Editing a nanobody against a Microviridae nonstructural protein

The target is a nonstructural protein from unclassified Microviridae: MFLYSIYDKRACEFSFPVVLKNDSVAIRWFENSVNQLPAQNYFDYELHEVGAWDSETGITAVNRRVIEVQREEK

The starting nanobody, numbered sequentially along its chain: EVQLQASGGGLVQAGGSLRLSCAASRSLSRDDPLGWYRQAPGKQRELVASILGDSLTYYPDSVKGRFAISRDNAENTVYLQMNSLKPEDTAVYYCNTIDEDGDFFWGQGTQVTVSS

Computed backbone of the complex, before any changes:
Amino acid sequence: MFLYSIYDKRACEFSFPVVLKNDSVAIRWFENSVNQLPAQNYFDYELHEVGAWDSETGITAVNRRVIEVQREEK
Amino acid sequence: EVQLQASGGGLVQAGGSLRLSCAASRSLSRDDPLGWYRQAPGKQRELVASILGDSLTYYPDSVKGRFAISRDNAENTVYLQMNSLKPEDTAVYYCNTIDEDGDFFWGQGTQVTVSS
């Protein structure tokens, strides 16, 4: 499992992370989250992997990787 | 598919407290993303609490120090304790989770009304 966060480029802050299975699930979560915002610039937000998670031990890695999300048009 | 039921809303005077409950239709794992959102008329739905694992929590500044999220995995329930309520907290409150495909699932909302 991995930790994913949405970076708001205007506010310069990361969202509270969520635990998701892989990048494909995280991309869907990202798209659903941004689509709830009013007429917003989709490009103001970035999807990041920010770590790894294990249900018995907690956070097992801290890292950052920007995930490309440029496949959909609305 | 997870089904969520939010309850515990009502009418309360400013400075009062309410405790919201959200029951899930299946066992909740510590990996399940859980959150409370609210939506006032004419406004966007906004996050008011999130929990990761058993105790890692987040609150926006508007409710920090007044709201507390918790979970009871044995009862498949997540709670939102709301203290020092203000008229600005008046909204429909929703709980949510994210399924294995990354789609949000929302409970039915519960109305919270804070009178001045």

All structures and binding changes described here are computed predictions, not laboratory measurements.

What does I98→T + D101→S, in the binder's CDR3 loop, do to the starting design?

Prediction: The calculation disfavors it. A hydrophobic side chain and an acidic one give way to small hydroxyl-bearing ones. Neither version is placed reliably on the target, so contacts cannot say why this hurts.

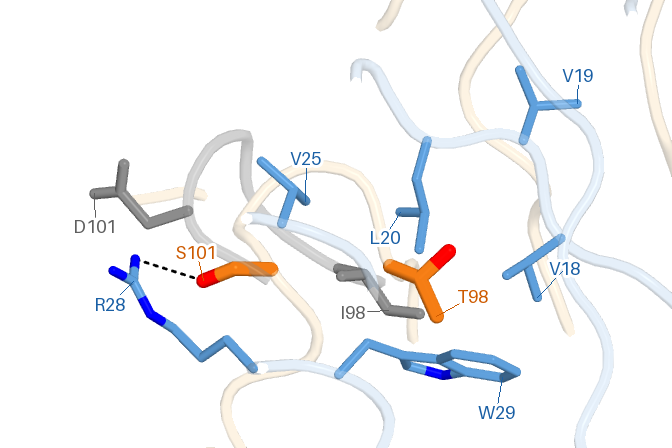
Binder edits I98→T + D101→S near target V18, V19, L20, V25, R28 and W29, with old side chains gray, new ones orange and target residues blue. Here and below, any dashes link polar atoms that lie close in one sampled model; the description keeps to bonds found in a majority of the models.

How about L52→F + F104→M, which adds an aromatic ring to CDR2 and takes one from CDR3?

Prediction: Computed affinity falls. With the placement still uncertain, neither edit can be blamed, and the starting sequence remains the working design.

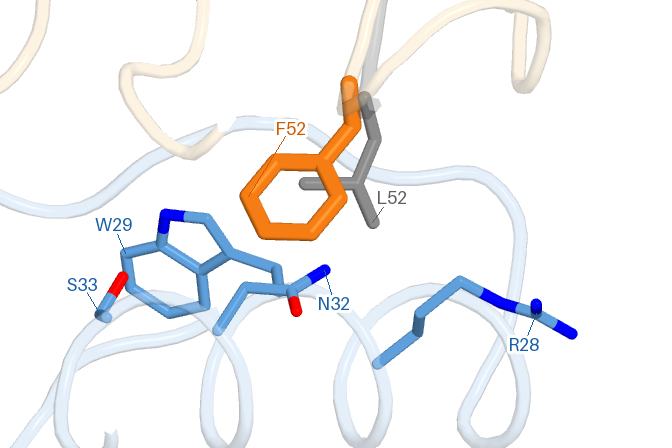
L52→F near target R28, W29, N32 and S33, with the old binder overlaid on the new pose.

Would a small polar side chain, L52→S, suit that CDR2 position?

Prediction: This mutant is disfavored too. Losing leucine's hydrophobic surface may be the cost, but there is no dependable complex to check that against.

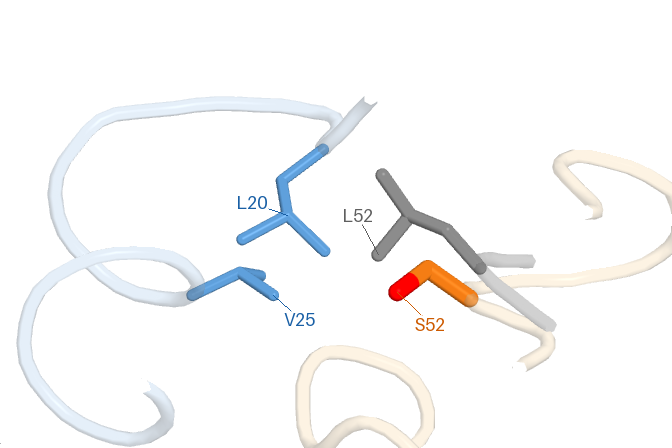
L52→S near target L20 and V25, with the old binder overlaid on the new pose.

What if CDR3 takes two asparagines, G102→N + F104→N?

Prediction: Expected affinity drops. The loop gives up a flexible glycine and a large ring, and the binder still has no clear position on the target.

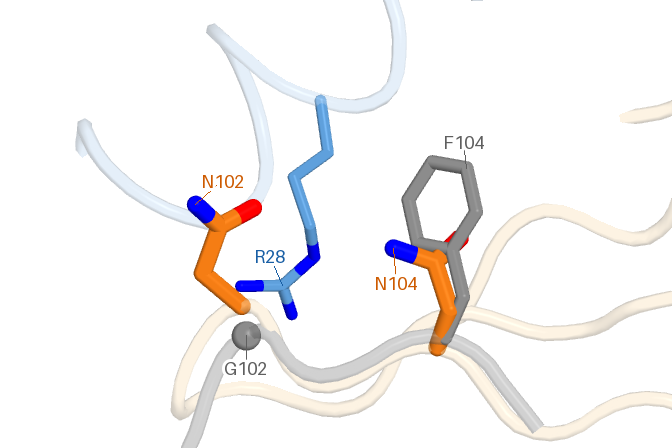
G102→N + F104→N near target R28, with the old binder overlaid on the new pose.

And F104→L alone, which removes the ring but stays hydrophobic?

Prediction: Leucine is disfavored relative to the working design. The modelled complex is again too uncertain to supply a reason.

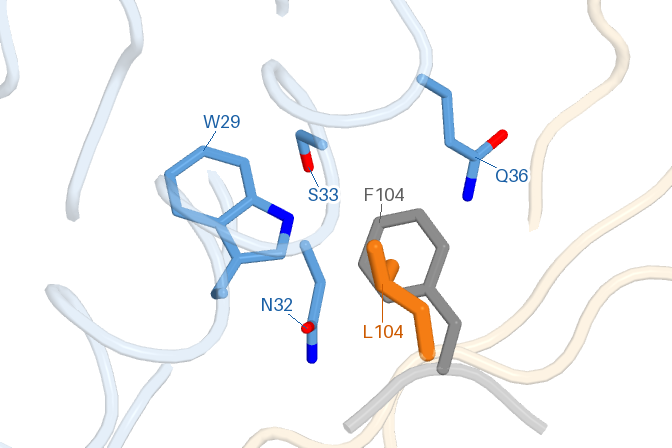
F104→L near target W29, N32, S33 and Q36.

What happens with P33→Q, in CDR1?

Prediction: Computed affinity rises sharply, and this mutant becomes the working design. The binder now settles into a defined site, where its Q33 hydrogen-bonds to the backbone of target F16 and P17 and rests against target F16 and V18. Glutamine's amide can pair with exposed backbone in a way proline's ring cannot, which plausibly anchors the loop. Releasing proline's constraint on the chain may also help.

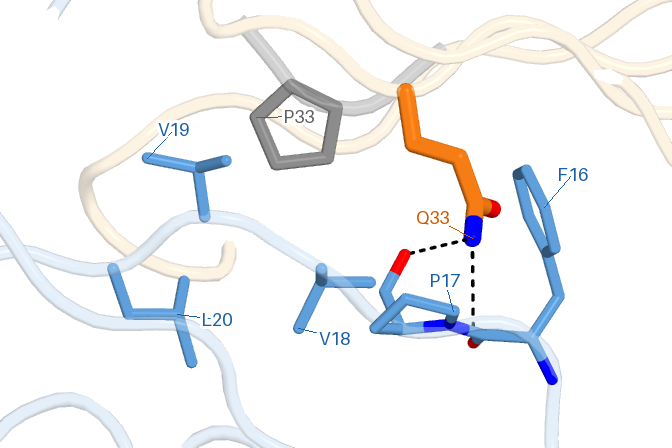
P33→Q beside target F16, P17, V18, V19 and L20.

How does R30→F + S50→G, spanning CDR1 and CDR2, fare?

Prediction: The calculation favors it, and both edits are kept. Binder R30 only grazed target W53, S55 and E56, whereas F30 lies against W53, S55, T57 and G58. At binder position 50, glycine gives up most of serine's contact with target F16, while binder L52 gains contact with target P17. A flat ring seems to suit the patch around the tryptophan better than a flexible charged chain, though the two edits' contributions cannot be separated.

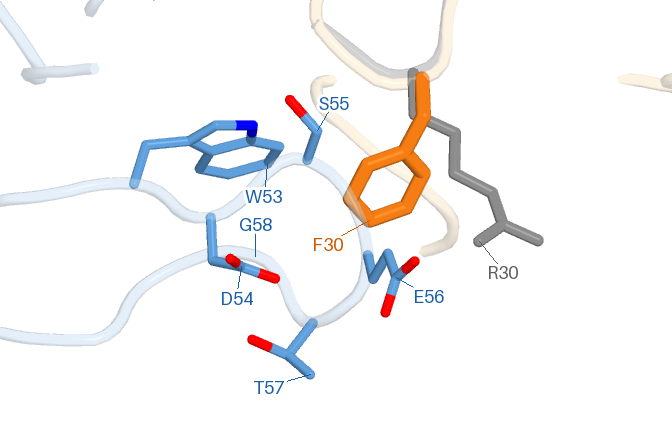
R30→F beside the target stretch from W53 to G58.

Does shrinking a CDR2 aromatic, Y58→S, matter?

Prediction: Modelled affinity is essentially unchanged, and the working design keeps Y58. Both side chains contact target F16, suggesting that the full ring is dispensable.

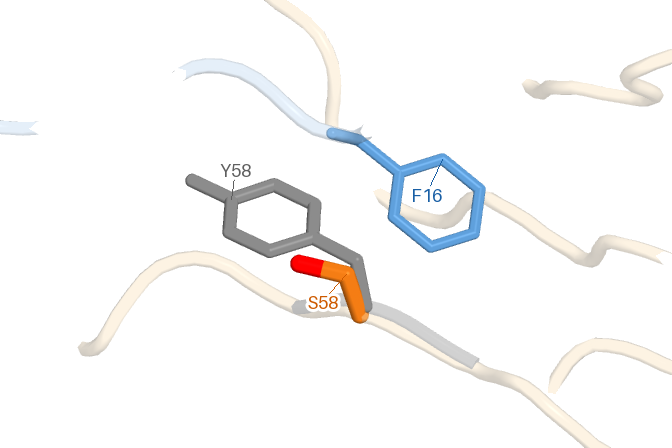
Y58→S beside target F16.

What about Q33→L, a hydrophobic side chain of similar size?

Prediction: Expected affinity falls. Leucine still sits against target F16 and V18, but the hydrogen bonds to the target backbone disappear, as does the contact between binder L52 and target P17. Glutamine therefore seems to contribute through its amide as well as its shape.

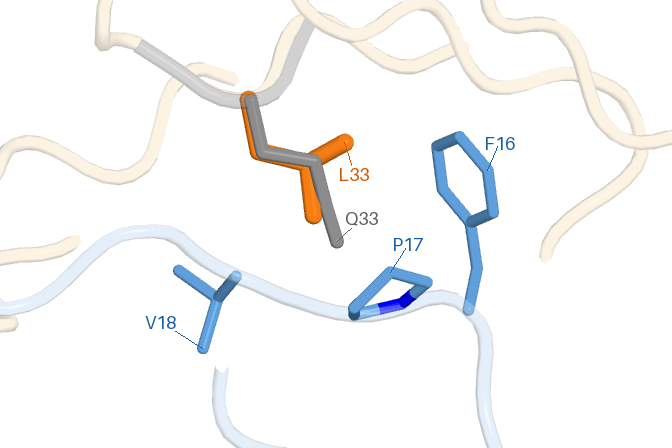
Q33→L beside target F16, P17 and V18.

What follows from D31→G + G102→N, which puts a glycine into CDR1 and takes one from CDR3?

Prediction: The mutant is strongly disfavored and loses its defined placement. Binder D31 had hydrogen-bonded to target W53 and S55 and pressed against M1, and glycine has no side chain to do so. Binder G102 had brushed target L20, V25 and W29, a hydrophobic spot where asparagine may fit poorly. Either edit could be responsible.

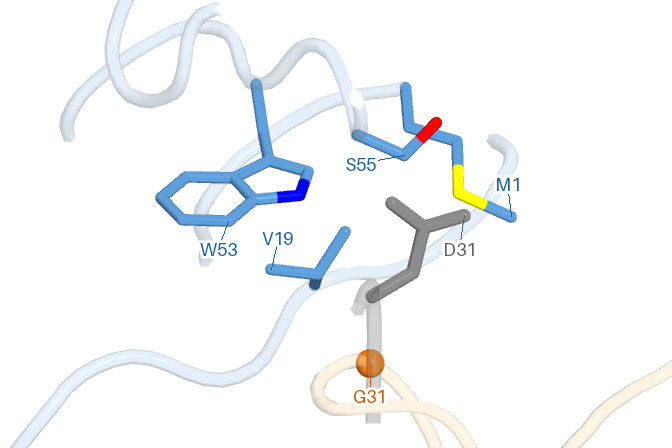
D31→G beside target M1, V19, W53 and S55.

Can CDR2 make use of two aliphatic side chains, G53→L + Y58→V?

Prediction: Computed affinity falls steeply, and the binding position becomes uncertain. Binder G53 had lightly touched target W53, and binder Y58 had leaned on target F16. Since position 58 tolerates serine, crowding by the new leucine is the likelier cause, although valine is not cleared.

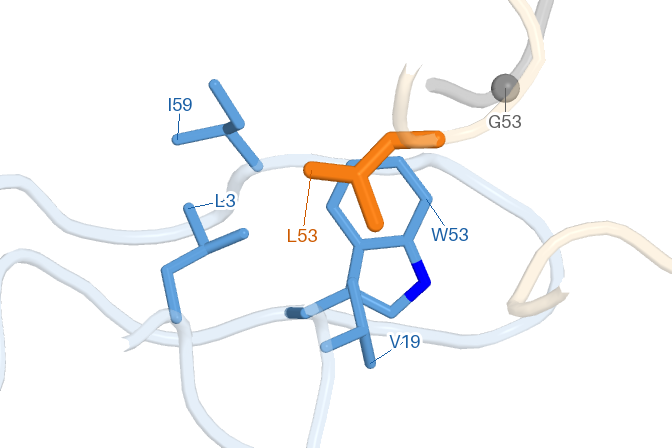
G53→L near target L3, V19, W53 and I59, with the mutant overlaid on the earlier design's pose.

Where does D31→P + L52→F lead?

Prediction: To a large fall in expected affinity, with no reliable complex. Proline lacks the carboxylate that binder D31 offers to target W53 and S55, and it restricts the loop. Binder L52 had nestled against target F16, P17 and W53, where a rigid ring may not fit.

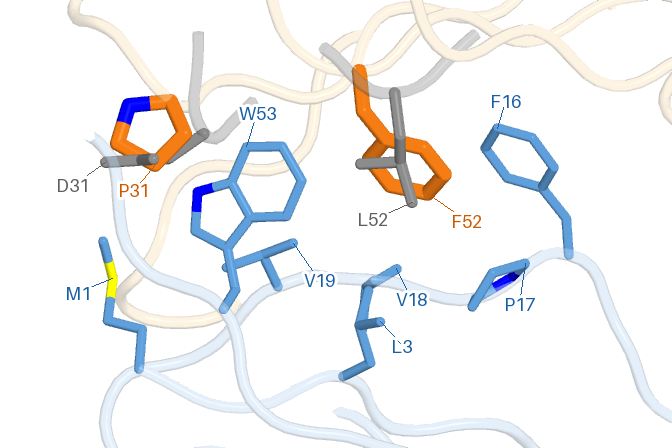
D31→P + L52→F among target M1, L3, F16, P17, V18, V19 and W53.

How does L52→Y + E100→D compare with the working design?

Prediction: The calculation heavily disfavors it and no longer places the binder with confidence. Tyrosine brings bulk and a hydroxyl to leucine's hydrophobic niche. Aspartate shortens binder E100, a CDR3 residue that had contacted target M1 and K21. The tyrosine is the more drastic change, but this pair alone cannot assign the loss.

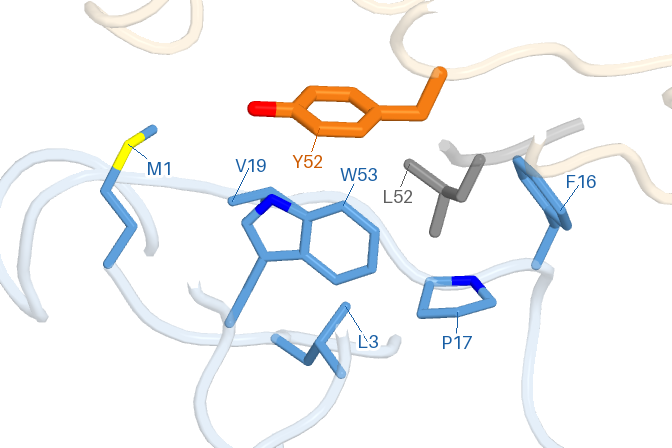
L52→Y among target M1, L3, F16, P17, V19 and W53.

What if two earlier edits are combined as D31→G + Y58→S?

Prediction: Modelled affinity falls, though the binder keeps a defined site. Its G31 only skims target V19 and W53, without aspartate's hydrogen bonds, while S58 still meets target F16. Binder F30 loses its packing against target T57, and binder E100 its packing against target K21. A new salt bridge from binder D103 to target R28 does not make up the difference. Because Y58→S alone is neutral, D31→G probably carries the cost, and the steeper fall with G102→N suggests that the asparagine does harm of its own.

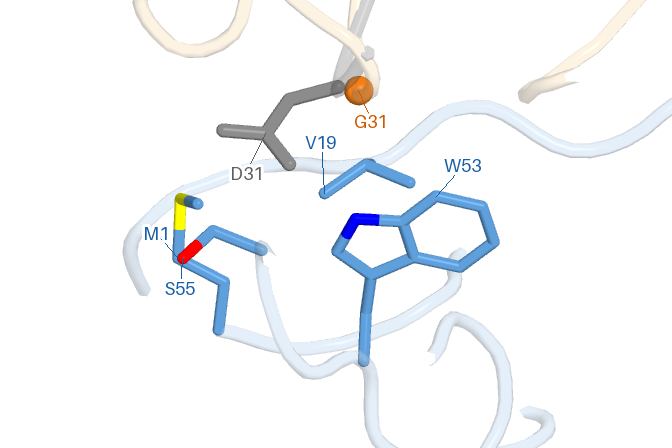
D31→G with target M1, V19, W53 and S55.

And L52→Y + L56→D, both in CDR2?

Prediction: Expected affinity plunges, and the placement is again unreliable. Binder L56 had made glancing contact with target F16 and I59, which offer nothing to pair with a negative charge. Every mutant with a ring at binder position 52 has lost ground, hinting at a poor fit, although each carried a second edit.

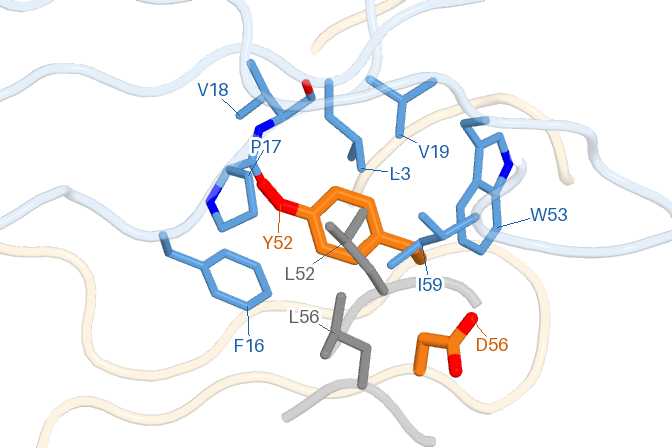
L52→Y + L56→D among target L3, F16, P17, V18, V19, W53 and I59.

What does E100→D + F104→Q do in CDR3?

Prediction: Computed affinity rises, and both edits enter the working design. Binder D100 keeps glutamate's contacts with target M1 and K21, including the backbone-to-backbone hydrogen bond with K21. Binder F104 had rested on target W29, whereas Q104 only grazes W29 and S33. These contacts do not explain the gain, and neither edit can claim it alone. The result does point toward tyrosine as the problem in L52→Y + E100→D.

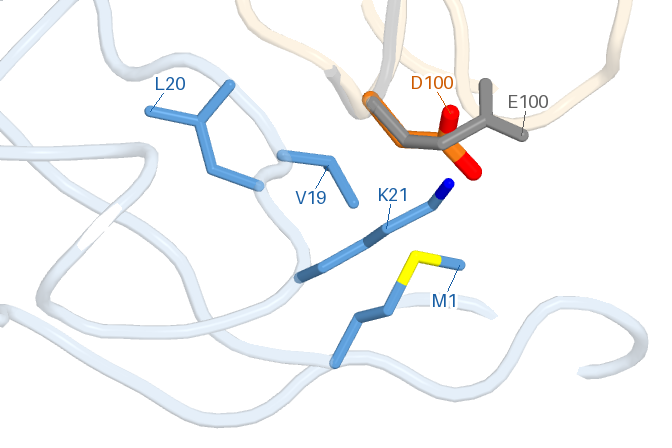
E100→D beside target M1, V19, L20 and K21.

Does a larger hydrophobic side chain in CDR2, L56→F, make a difference?

Prediction: Modelled affinity holds about level, so L56 stays. Leucine just reaches target F16, while phenylalanine lies against F16, P17 and I59. Elsewhere, binder F30 gains contact with target E56 and binder Q33 loses it with target V18, so the gains and the loss may offset each other.

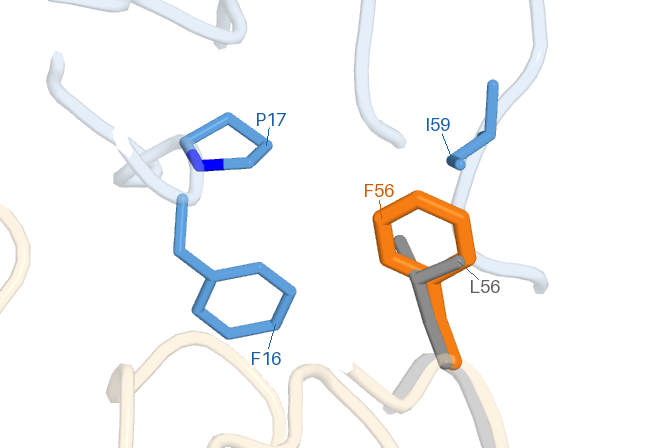
L56→F beside target F16, P17 and I59.

The best design carries R30→F + P33→Q + S50→G + E100→D + F104→Q and is strongly favored over the start, with a confidently modelled interface: EVQLQASGGGLVQAGGSLRLSCAASRSLSFDDQLGWYRQAPGKQRELVAGILGDSLTYYPDSVKGRFAISRDNAENTVYLQMNSLKPEDTAVYYCNTIDDDGDQFWGQGTQVTVSS

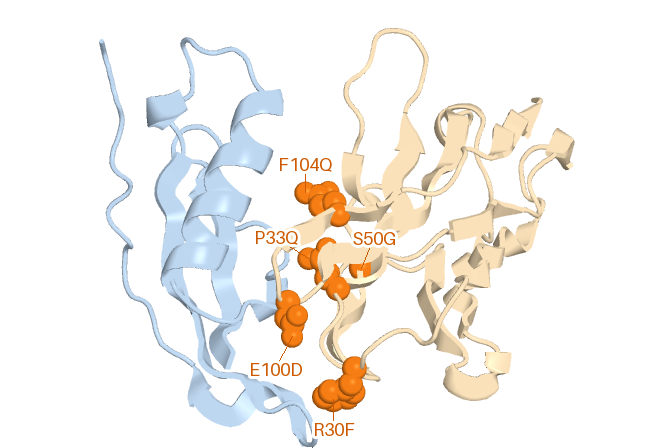
The final complex, with the target pale blue, the binder pale orange and side chains that differ from the start as orange spheres.

What, then, does this target want from a binder? The predictions favor hydrogen-bonding side chains set among hydrophobic contacts. The clearest case is glutamine at binder position 33, bonding to the backbone of target F16 and P17. Nearby, they favor aspartate at 31, bonding to target W53 and S55, and an aromatic at 30 against the same patch, though that gain comes together with glycine at 50. In CDR2, they favor leucine at 52 against target F16, P17 and W53, while position 56 accepts phenylalanine and 58 accepts serine.

In the favored CDR3, binder I98 rests on target V18, binder D100 meets target M1 and K21, and binder D101 forms a salt bridge with target K21 and a backbone hydrogen bond to target R28. Glutamine at 104 is favored in company with D100. The predictions argue against proline or leucine at binder position 33 and, less certainly because the edits come in pairs, against removing aspartate at 31, putting a ring at 52, or enlarging the glycines at 53 and 102.